# Antibody Fv designs against a Desulfovibrio copper chaperone

Target, the Desulfovibrio copper chaperone: MKKLNVTGMHCGRCKAAVEEAAGKVPGVRSPVADPAAGLLSYEESAPVDREELKKAIQDTGFDVE

Starting Fv, with heavy (HC) and light (LC) chains each numbered sequentially: VH: QVQLVQSGAEVKKPGASVKVSCKAFGYTFTDNKIHWVRQAPGQGLEWVGWIAPKNGETNYAQKFQGRVTMTRDTSISTAYMELSRLRSDDTAVYYCARKNKYNLALDIWGQGTMVTVSS VL: DIQMTQSPSSVSASVGDRVTIACRASESIYVLLNWYQQRPGKAPQLLIYAADFLESGVPSRFSGSGSGTDFTLTINSLQPEDFATYYCQQSYRKSPTFGGGTKLEIK

Predicted structure:
Amino acid sequence: MKKLNVTGMHCGRCKAAVEEAAGKVPGVRSPVADPAAGLLSYEESAPVDREELKKAIQDTGFDVE
Amino acid sequence: QVQLVQSGAEVKKPGASVKVSCKAFGYTFTDNKIHWVRQAPGQGLEWVGWIAPKNGETNYAQKFQGRVTMTRDTSISTAYMELSRLRSDDTAVYYCARKNKYNLALDIWGQGTMVTVSS
Amino acid sequence: DIQMTQSPSSVSASVGDRVTIACRASESIYVLLNWYQQRPGKAPQLLIYAADFLESGVPSRFSGSGSGTDFTLTINSLQPEDFATYYCQQSYRKSPTFGGGTKLEIK
Repeated sequence: MKKLNVTGMHCGRCKAAVEEAAGKVPGVRSPVADPAAGLLSYEESAPVDREELKKAIQDTGFDVE
Repeated sequence: QVQLVQSGAEVKKPGASVKVSCKAFGYTFTDNKIHWVRQAPGQGLEWVGWIAPKNGETNYAQKFQGRVTMTRDTSISTAYMELSRLRSDDTAVYYCARKNKYNLALDIWGQGTMVTVSS
Repeated sequence: DIQMTQSPSSVSASVGDRVTIACRASESIYVLLNWYQQRPGKAPQLLIYAADFLESGVPSRFSGSGSGTDFTLTINSLQPEDFATYYCQQSYRKSPTFGGGTKLEIK
């Protein structure tokens, strides 16, 4: 279980956008966004390039820490 | 109390450059991206780009690539937008606006800076 | 870029009327749409974020709805101060885009 800080998810309806963006990154499995915690949790089916994951989310309007 | 205050109106000739300033008050300047949005007389809002004050990262609209430069000075909580090789269709009010990191909206706007480009 | 189309471009209405303004995105933006009000000679002001959340201090006569590609702004019982131009803006991409605006004029 890996975690990434993501800000800008105001409500549960916003989480789908983050989860979709994360799910396109090679090796990311089962991405789950938690708007209240400001976190994206995911499993790795293969080693994930953390910079690639950050960039995929940063191509949206959400911020990554 | 939270506000953005912009520099005064500018009159420029075609081919010149303009640099507009945007000073932040009442919040931690480095916490939020600053967007620049322009509006030609009688027209709609047009996004120019943003700067992240924390690290200086920028993102520009394709239309302005090569002509716009956004910078900041964190010691005085000020963002800048410089537009070069001005032409008459750059005549507009230029706004700076803060992106709210919680809801992703532009929640605080500067008063606008009128830039007039005339031959 | 995601294109934002507003309709109508202008609307004429009387105090007390109900007005609905539409905004359509060229691809799904989920609920990541904001509405701004711009009174003549003033900077835009945030009205609504995330499709249907009112910014602090915005009167309850304003409401938003929609998801995906189709969104609406509704103003119930227009007041004199509501005669302004309204813009939608997607916040789904790091490069936001605005709709063309809807000018609300007094009849």

All structures and binding outcomes here are computed predictions, untested by experiment.

## LC Ala50Val/Tyr92Leu

LC Ala50 grazes target Arg13, while LC Tyr92 rests on target Ala17 and shares a backbone hydrogen bond with Gly61. The double mutation compromises predicted affinity relative to the start. No reliable binding pose emerges, and neither change can be singled out.

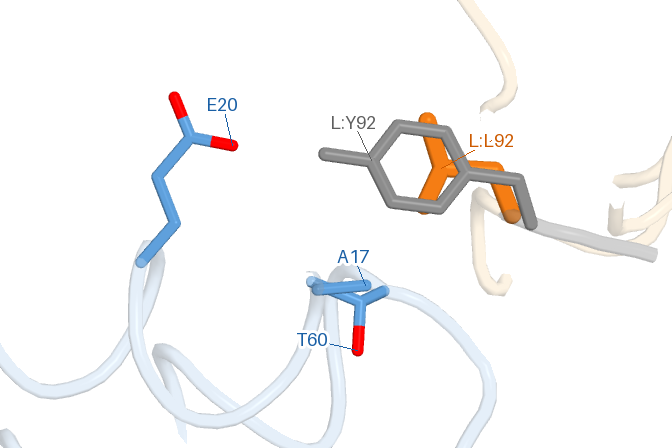
LC Tyr92Leu, with the old side chain gray, the new one orange, and target Ala17, Glu20 and Thr60 blue. Only one of the repeated predictions is pictured each time, with dashes for its possible hydrogen bonds; the discussion ignores those that don't recur across predictions.

## LC Tyr92Met

Again from the start, flexible methionine replaces the ring lying against target Ala17. For this variant, predicted affinity declines. The pose is too uncertain to show why.

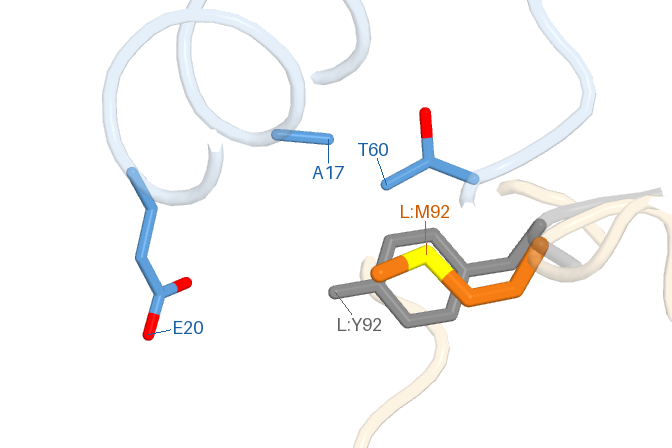
LC Tyr92Met beside target Ala17, Glu20 and Thr60.

## LC Tyr30His/Asp52Glu

LC Tyr30 lies along target helix residues Ala16, Ala17 and Glu20, hydrogen bonding to the last. LC Asp52 forms a salt bridge with target Arg13. Per the model, the pair probably enhances recognition, and it becomes the best design so far.

Both replacements keep those contacts, and LC Tyr92 gains a hydrogen bond to target Glu20. A smaller ring or a longer acid may let the loops settle better against the helix.

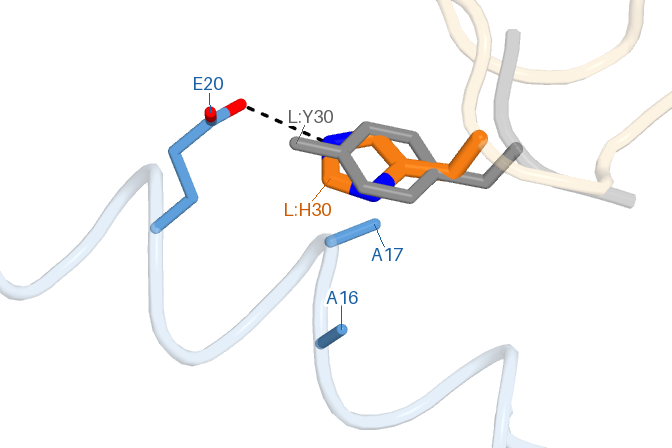
LC Tyr30His beside target Ala16, Ala17 and Glu20.

## LC Tyr92Phe/Arg93Ile

LC Tyr92 now contacts target Ala17, Glu20 and Gly61, while LC Arg93 only brushes target Asp59, Thr60 and Gly61. Under these mutations, predicted affinity goes down sharply, with no dependable pose. Phenylalanine lacks tyrosine's hydrogen-bonding hydroxyl, and isoleucine removes a positive charge; either could matter.

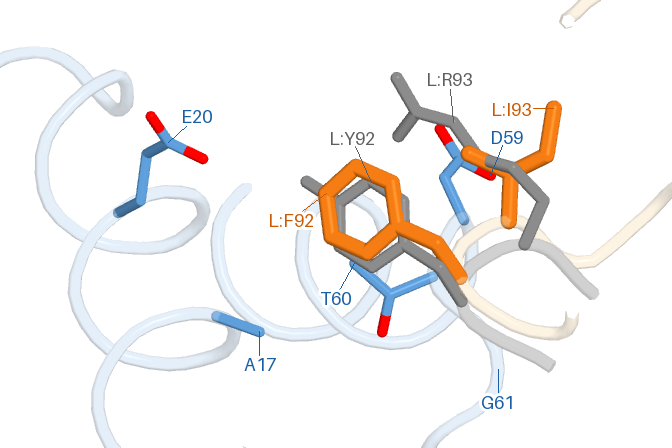
LC Tyr92Phe/Arg93Ile with target Ala17, Glu20 and Asp59 through Gly61.

## LC Lys94Asn

LC Lys94 leans on target Asp59, forms a salt bridge with it, and makes backbone hydrogen bonds with Asp59 and Thr60. Against the best design so far, the predicted outcome is a wash, and the mutation is set aside.

Asparagine keeps the packing and backbone bonds. Its new hydrogen bond to the target's Gln58 backbone may offset the lost salt bridge.

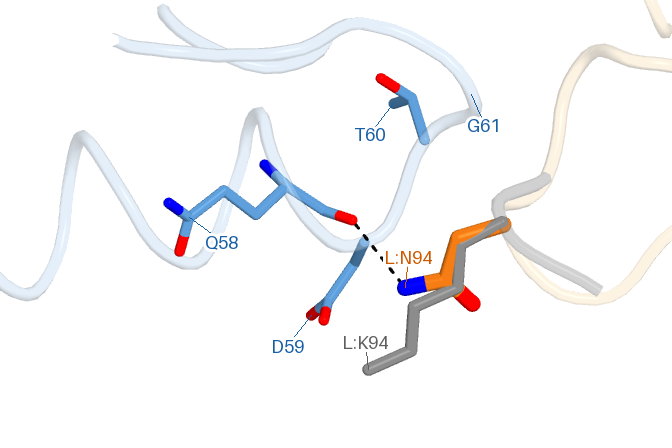
LC Lys94Asn beside target Gln58 through Gly61.

## LC Arg93Asn

A short, neutral amide replaces the arginine that skims target Asp59, Thr60 and Gly61. The mutation severely compromises predicted affinity, leaving no trustworthy pose.

Such light contacts do not explain the drop. Arginine may support the loop's shape or complement nearby target acids, and its removal could also account for the Tyr92Phe/Arg93Ile result.

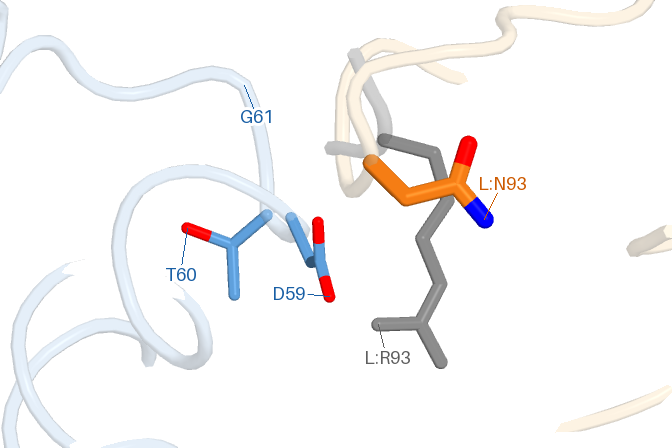
LC Arg93Asn near target Asp59, Thr60 and Gly61.

## HC Lys101Arg and LC Tyr49Leu/Lys94Asn

HC Lys101 shares a backbone hydrogen bond with target Gly8, framework residue LC Tyr49 sits against target His10, and LC Lys94 pairs with target Asp59. For this variant, modelled affinity improves, and all three mutations carry forward.

The Gly8 and His10 contacts persist, and asparagine again trades the salt bridge for a bond to target Gln58. Since that trade is neutral alone, the gain probably involves the arginine or leucine, though the contacts do not show how.

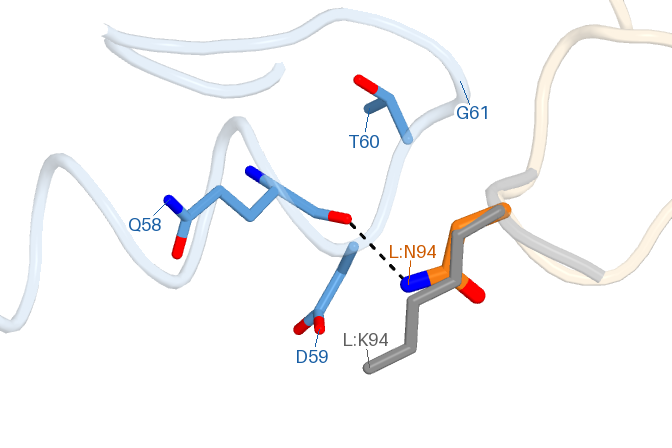
LC Lys94Asn with target Gln58 through Gly61.

## HC Arg101Glu/Leu104Trp and LC Ser91Gly

HC Arg101 bonds to the target's Gly8 backbone, HC Leu104 nestles against target Gly8, Gly61 and Phe62, and LC Ser91 grazes that same Gly61. Per the model, the combination probably impairs recognition greatly. No reliable pose results. Charge reversal, tryptophan's bulk and glycine's flexibility are all plausible causes.

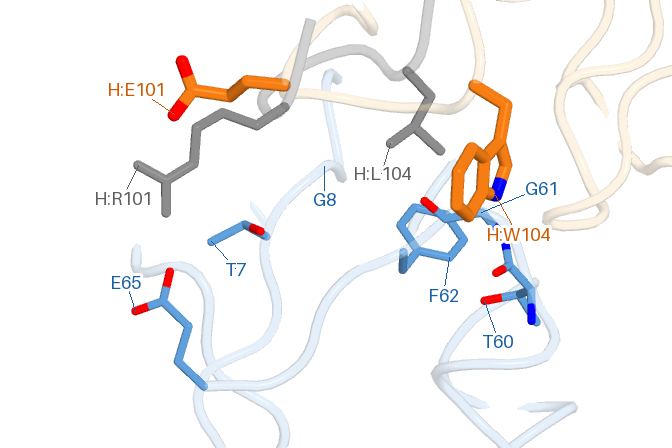
HC Arg101Glu/Leu104Trp overlaid on the earlier design's pose, with target Thr7, Gly8, Gly61, Phe62 and Glu65.

## HC Leu104Asp and LC Asn94Gln

HC Leu104 provides nonpolar contact around target Phe62, and LC Asn94 bonds to the target backbone from Gln58 to Thr60. Under these mutations, computed affinity goes down steeply, and the pose is unresolved. Burying an acid in leucine's place could be costly, or the longer amide could fit poorly.

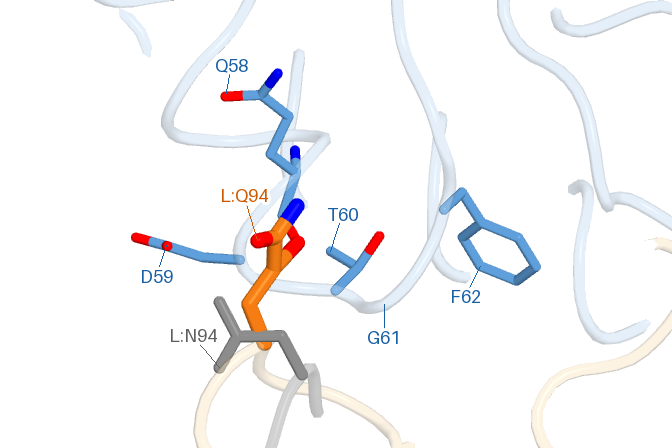
LC Asn94Gln beside target Gln58 through Phe62.

## LC Leu32His/Ala50Val/Asn94Ser

LC Leu32 presses against target Cys14 and Phe62, LC Ala50 now brushes target His10 and Cys14, and LC Asn94 holds the target's Gln58 to Thr60 backbone. Compared with the best design so far, the predicted outcome is a large loss.

No convincing pose remains. Histidine may be too polar here, valine too bulky or serine too short, but their effects cannot be separated.

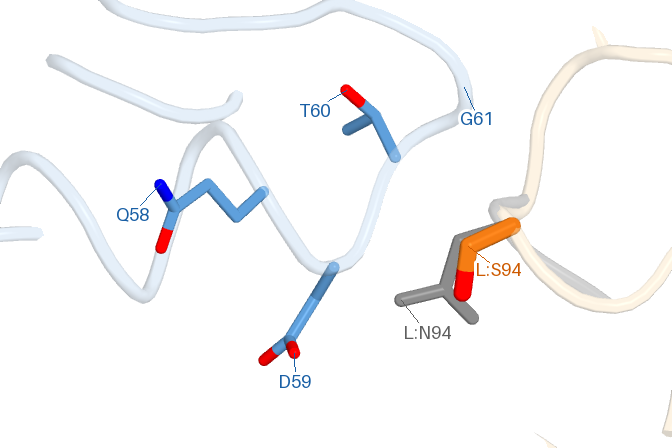
LC Asn94Ser overlaid on the earlier design's pose, with target Gln58 through Gly61.

## LC Glu52Asp

LC Glu52, paired with target Arg13, returns to the shorter acid. The mutation spares predicted affinity but is not carried forward.

The salt bridge survives, the LC Ala50 backbone gains a hydrogen bond to target Arg13, and LC Val31 loses its packing against target Cys14. Either acid appears to serve.

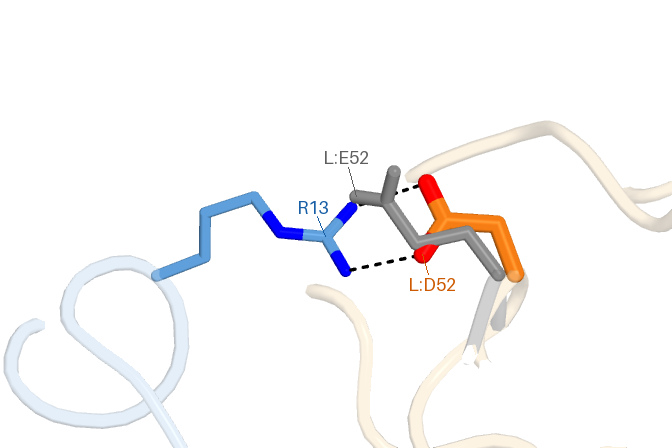
LC Glu52Asp beside target Arg13.

## HC Tyr102Arg and LC Asn94Leu

HC Tyr102 lightly touches target Gly8, Met9 and His10, while LC Asn94 bonds to the target's Gln58 to Thr60 backbone. For this variant, predicted affinity declines sharply, with no dependable pose. Leucine's side chain cannot hydrogen bond, though swapping the HC ring for a charge may matter as much.

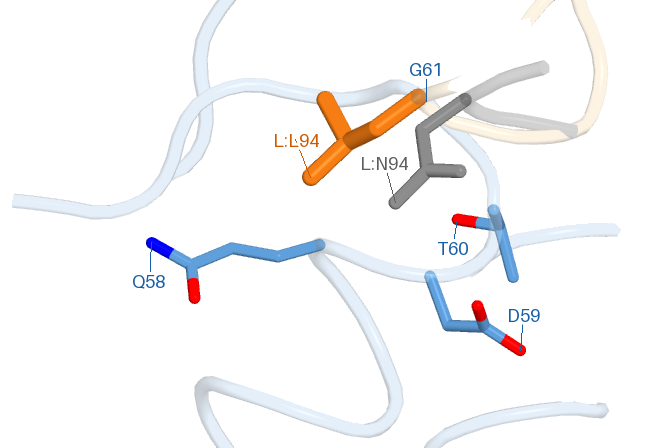
LC Asn94Leu beside target Gln58 through Gly61.

## HC Arg101Gln and LC Phe53Gln

HC Arg101 bonds to target Gly8, and LC Phe53 covers target His10 and Cys11. Per the model, the pair probably impairs recognition.

The backbone bond to Gly8 remains, but LC Gln53 scarcely reaches the ring's former partners. Lost aromatic packing is a likely cause, and removing the HC charge may contribute.

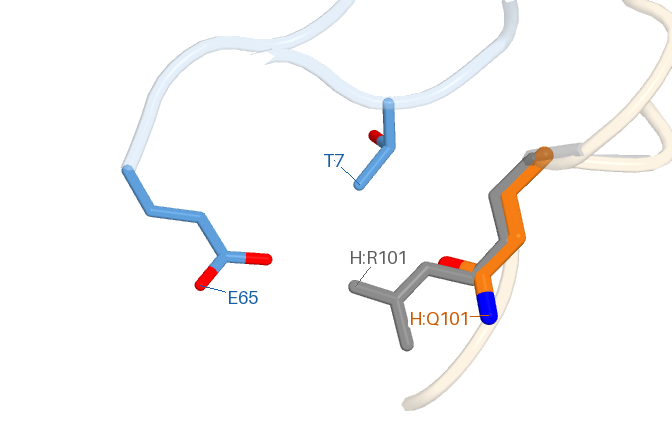
HC Arg101Gln near target Thr7 and Glu65.

## HC Asn32His and LC Ser91Ala

HC Asn32 has no lasting target contact, and LC Ser91 only grazes target Gly61. Under these mutations, predicted affinity goes up, and both are kept.

Neither new residue adds a contact itself. However, HC Arg101 and Tyr102 now lie against target Thr7, while LC Val31 loses its packing against target Cys14. This suggests an indirect effect on how the loops sit.

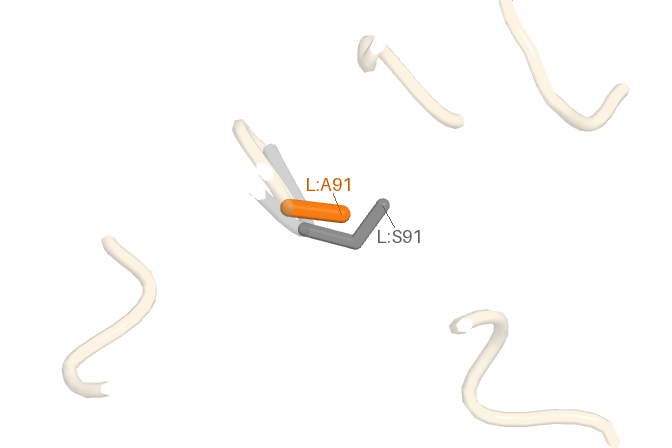
LC Ser91Ala, with no target residue near enough to draw.

## LC Tyr92Met

In the best design so far, LC Tyr92 rests on target Ala17 and hydrogen bonds to Glu20 and the Gly61 backbone. Against that design, the predicted outcome for methionine is a gain, and it is kept.

Methionine retains the Ala17 and Gly61 contacts but gives up the Glu20 bond, and LC Val31 regains target Cys14. The same mutation fares worse in the starting design, so its fit probably depends on the intervening changes.

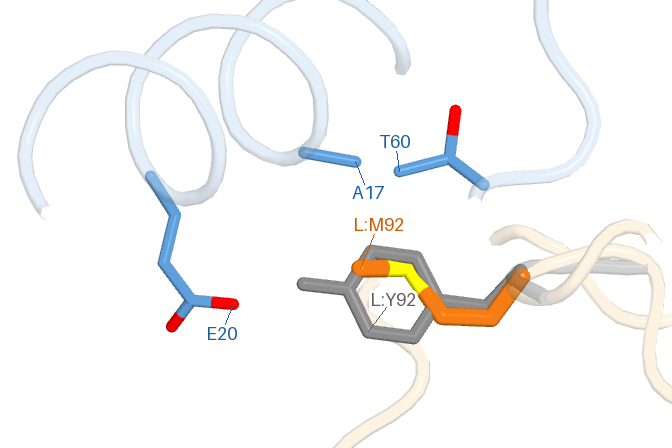
LC Tyr92Met with target Ala17, Glu20 and Thr60.

## HC Asn32His/Lys101Arg and LC Tyr30His/Tyr49Leu/Asp52Glu/Ser91Ala/Tyr92Met/Lys94Asn

The best design overall combines these mutations: VH: QVQLVQSGAEVKKPGASVKVSCKAFGYTFTDHKIHWVRQAPGQGLEWVGWIAPKNGETNYAQKFQGRVTMTRDTSISTAYMELSRLRSDDTAVYYCARKNRYNLALDIWGQGTMVTVSS VL: DIQMTQSPSSVSASVGDRVTIACRASESIHVLLNWYQQRPGKAPQLLILAAEFLESGVPSRFSGSGSGTDFTLTINSLQPEDFATYYCQQAMRNSPTFGGGTKLEIK

It is predicted to bind far better than the start, with a confidently modelled interface.

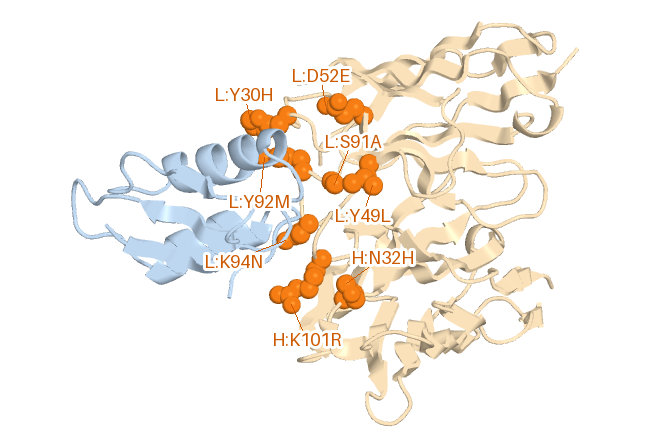
The final complex, with the target pale blue, the binder pale orange and side chains that differ from the start as orange spheres.

## What this target wants

Along the target helix, the predictions favor a hydrogen-bonding ring at LC 30 for Glu20 and either acid at LC 52 for Arg13. They favor nonpolar side chains at LC 31, 32, 49 and 53 and HC 104, covering target His10, Cys11, Cys14 and Phe62.

Positive HC residues suit the target's acidic end: in the final model, HC Lys33 pairs with target Asp63, and HC Arg101 with Asp63 and Glu65. Hydrogen bonds to the target backbone come from HC 99 and 101 and LC 92 and 94. Asparagine or lysine serves at LC 94, while methionine at LC 92 is favored only in the later background, which includes LC Ala91.

The predictions argue against replacing LC Arg93, despite its slight contact. With less certainty, because these mutations come in combinations, they also disfavor bulk or charge at HC 104, polar residues at LC 32 or 53, valine at LC 50, and loss of the positive charge at HC 101.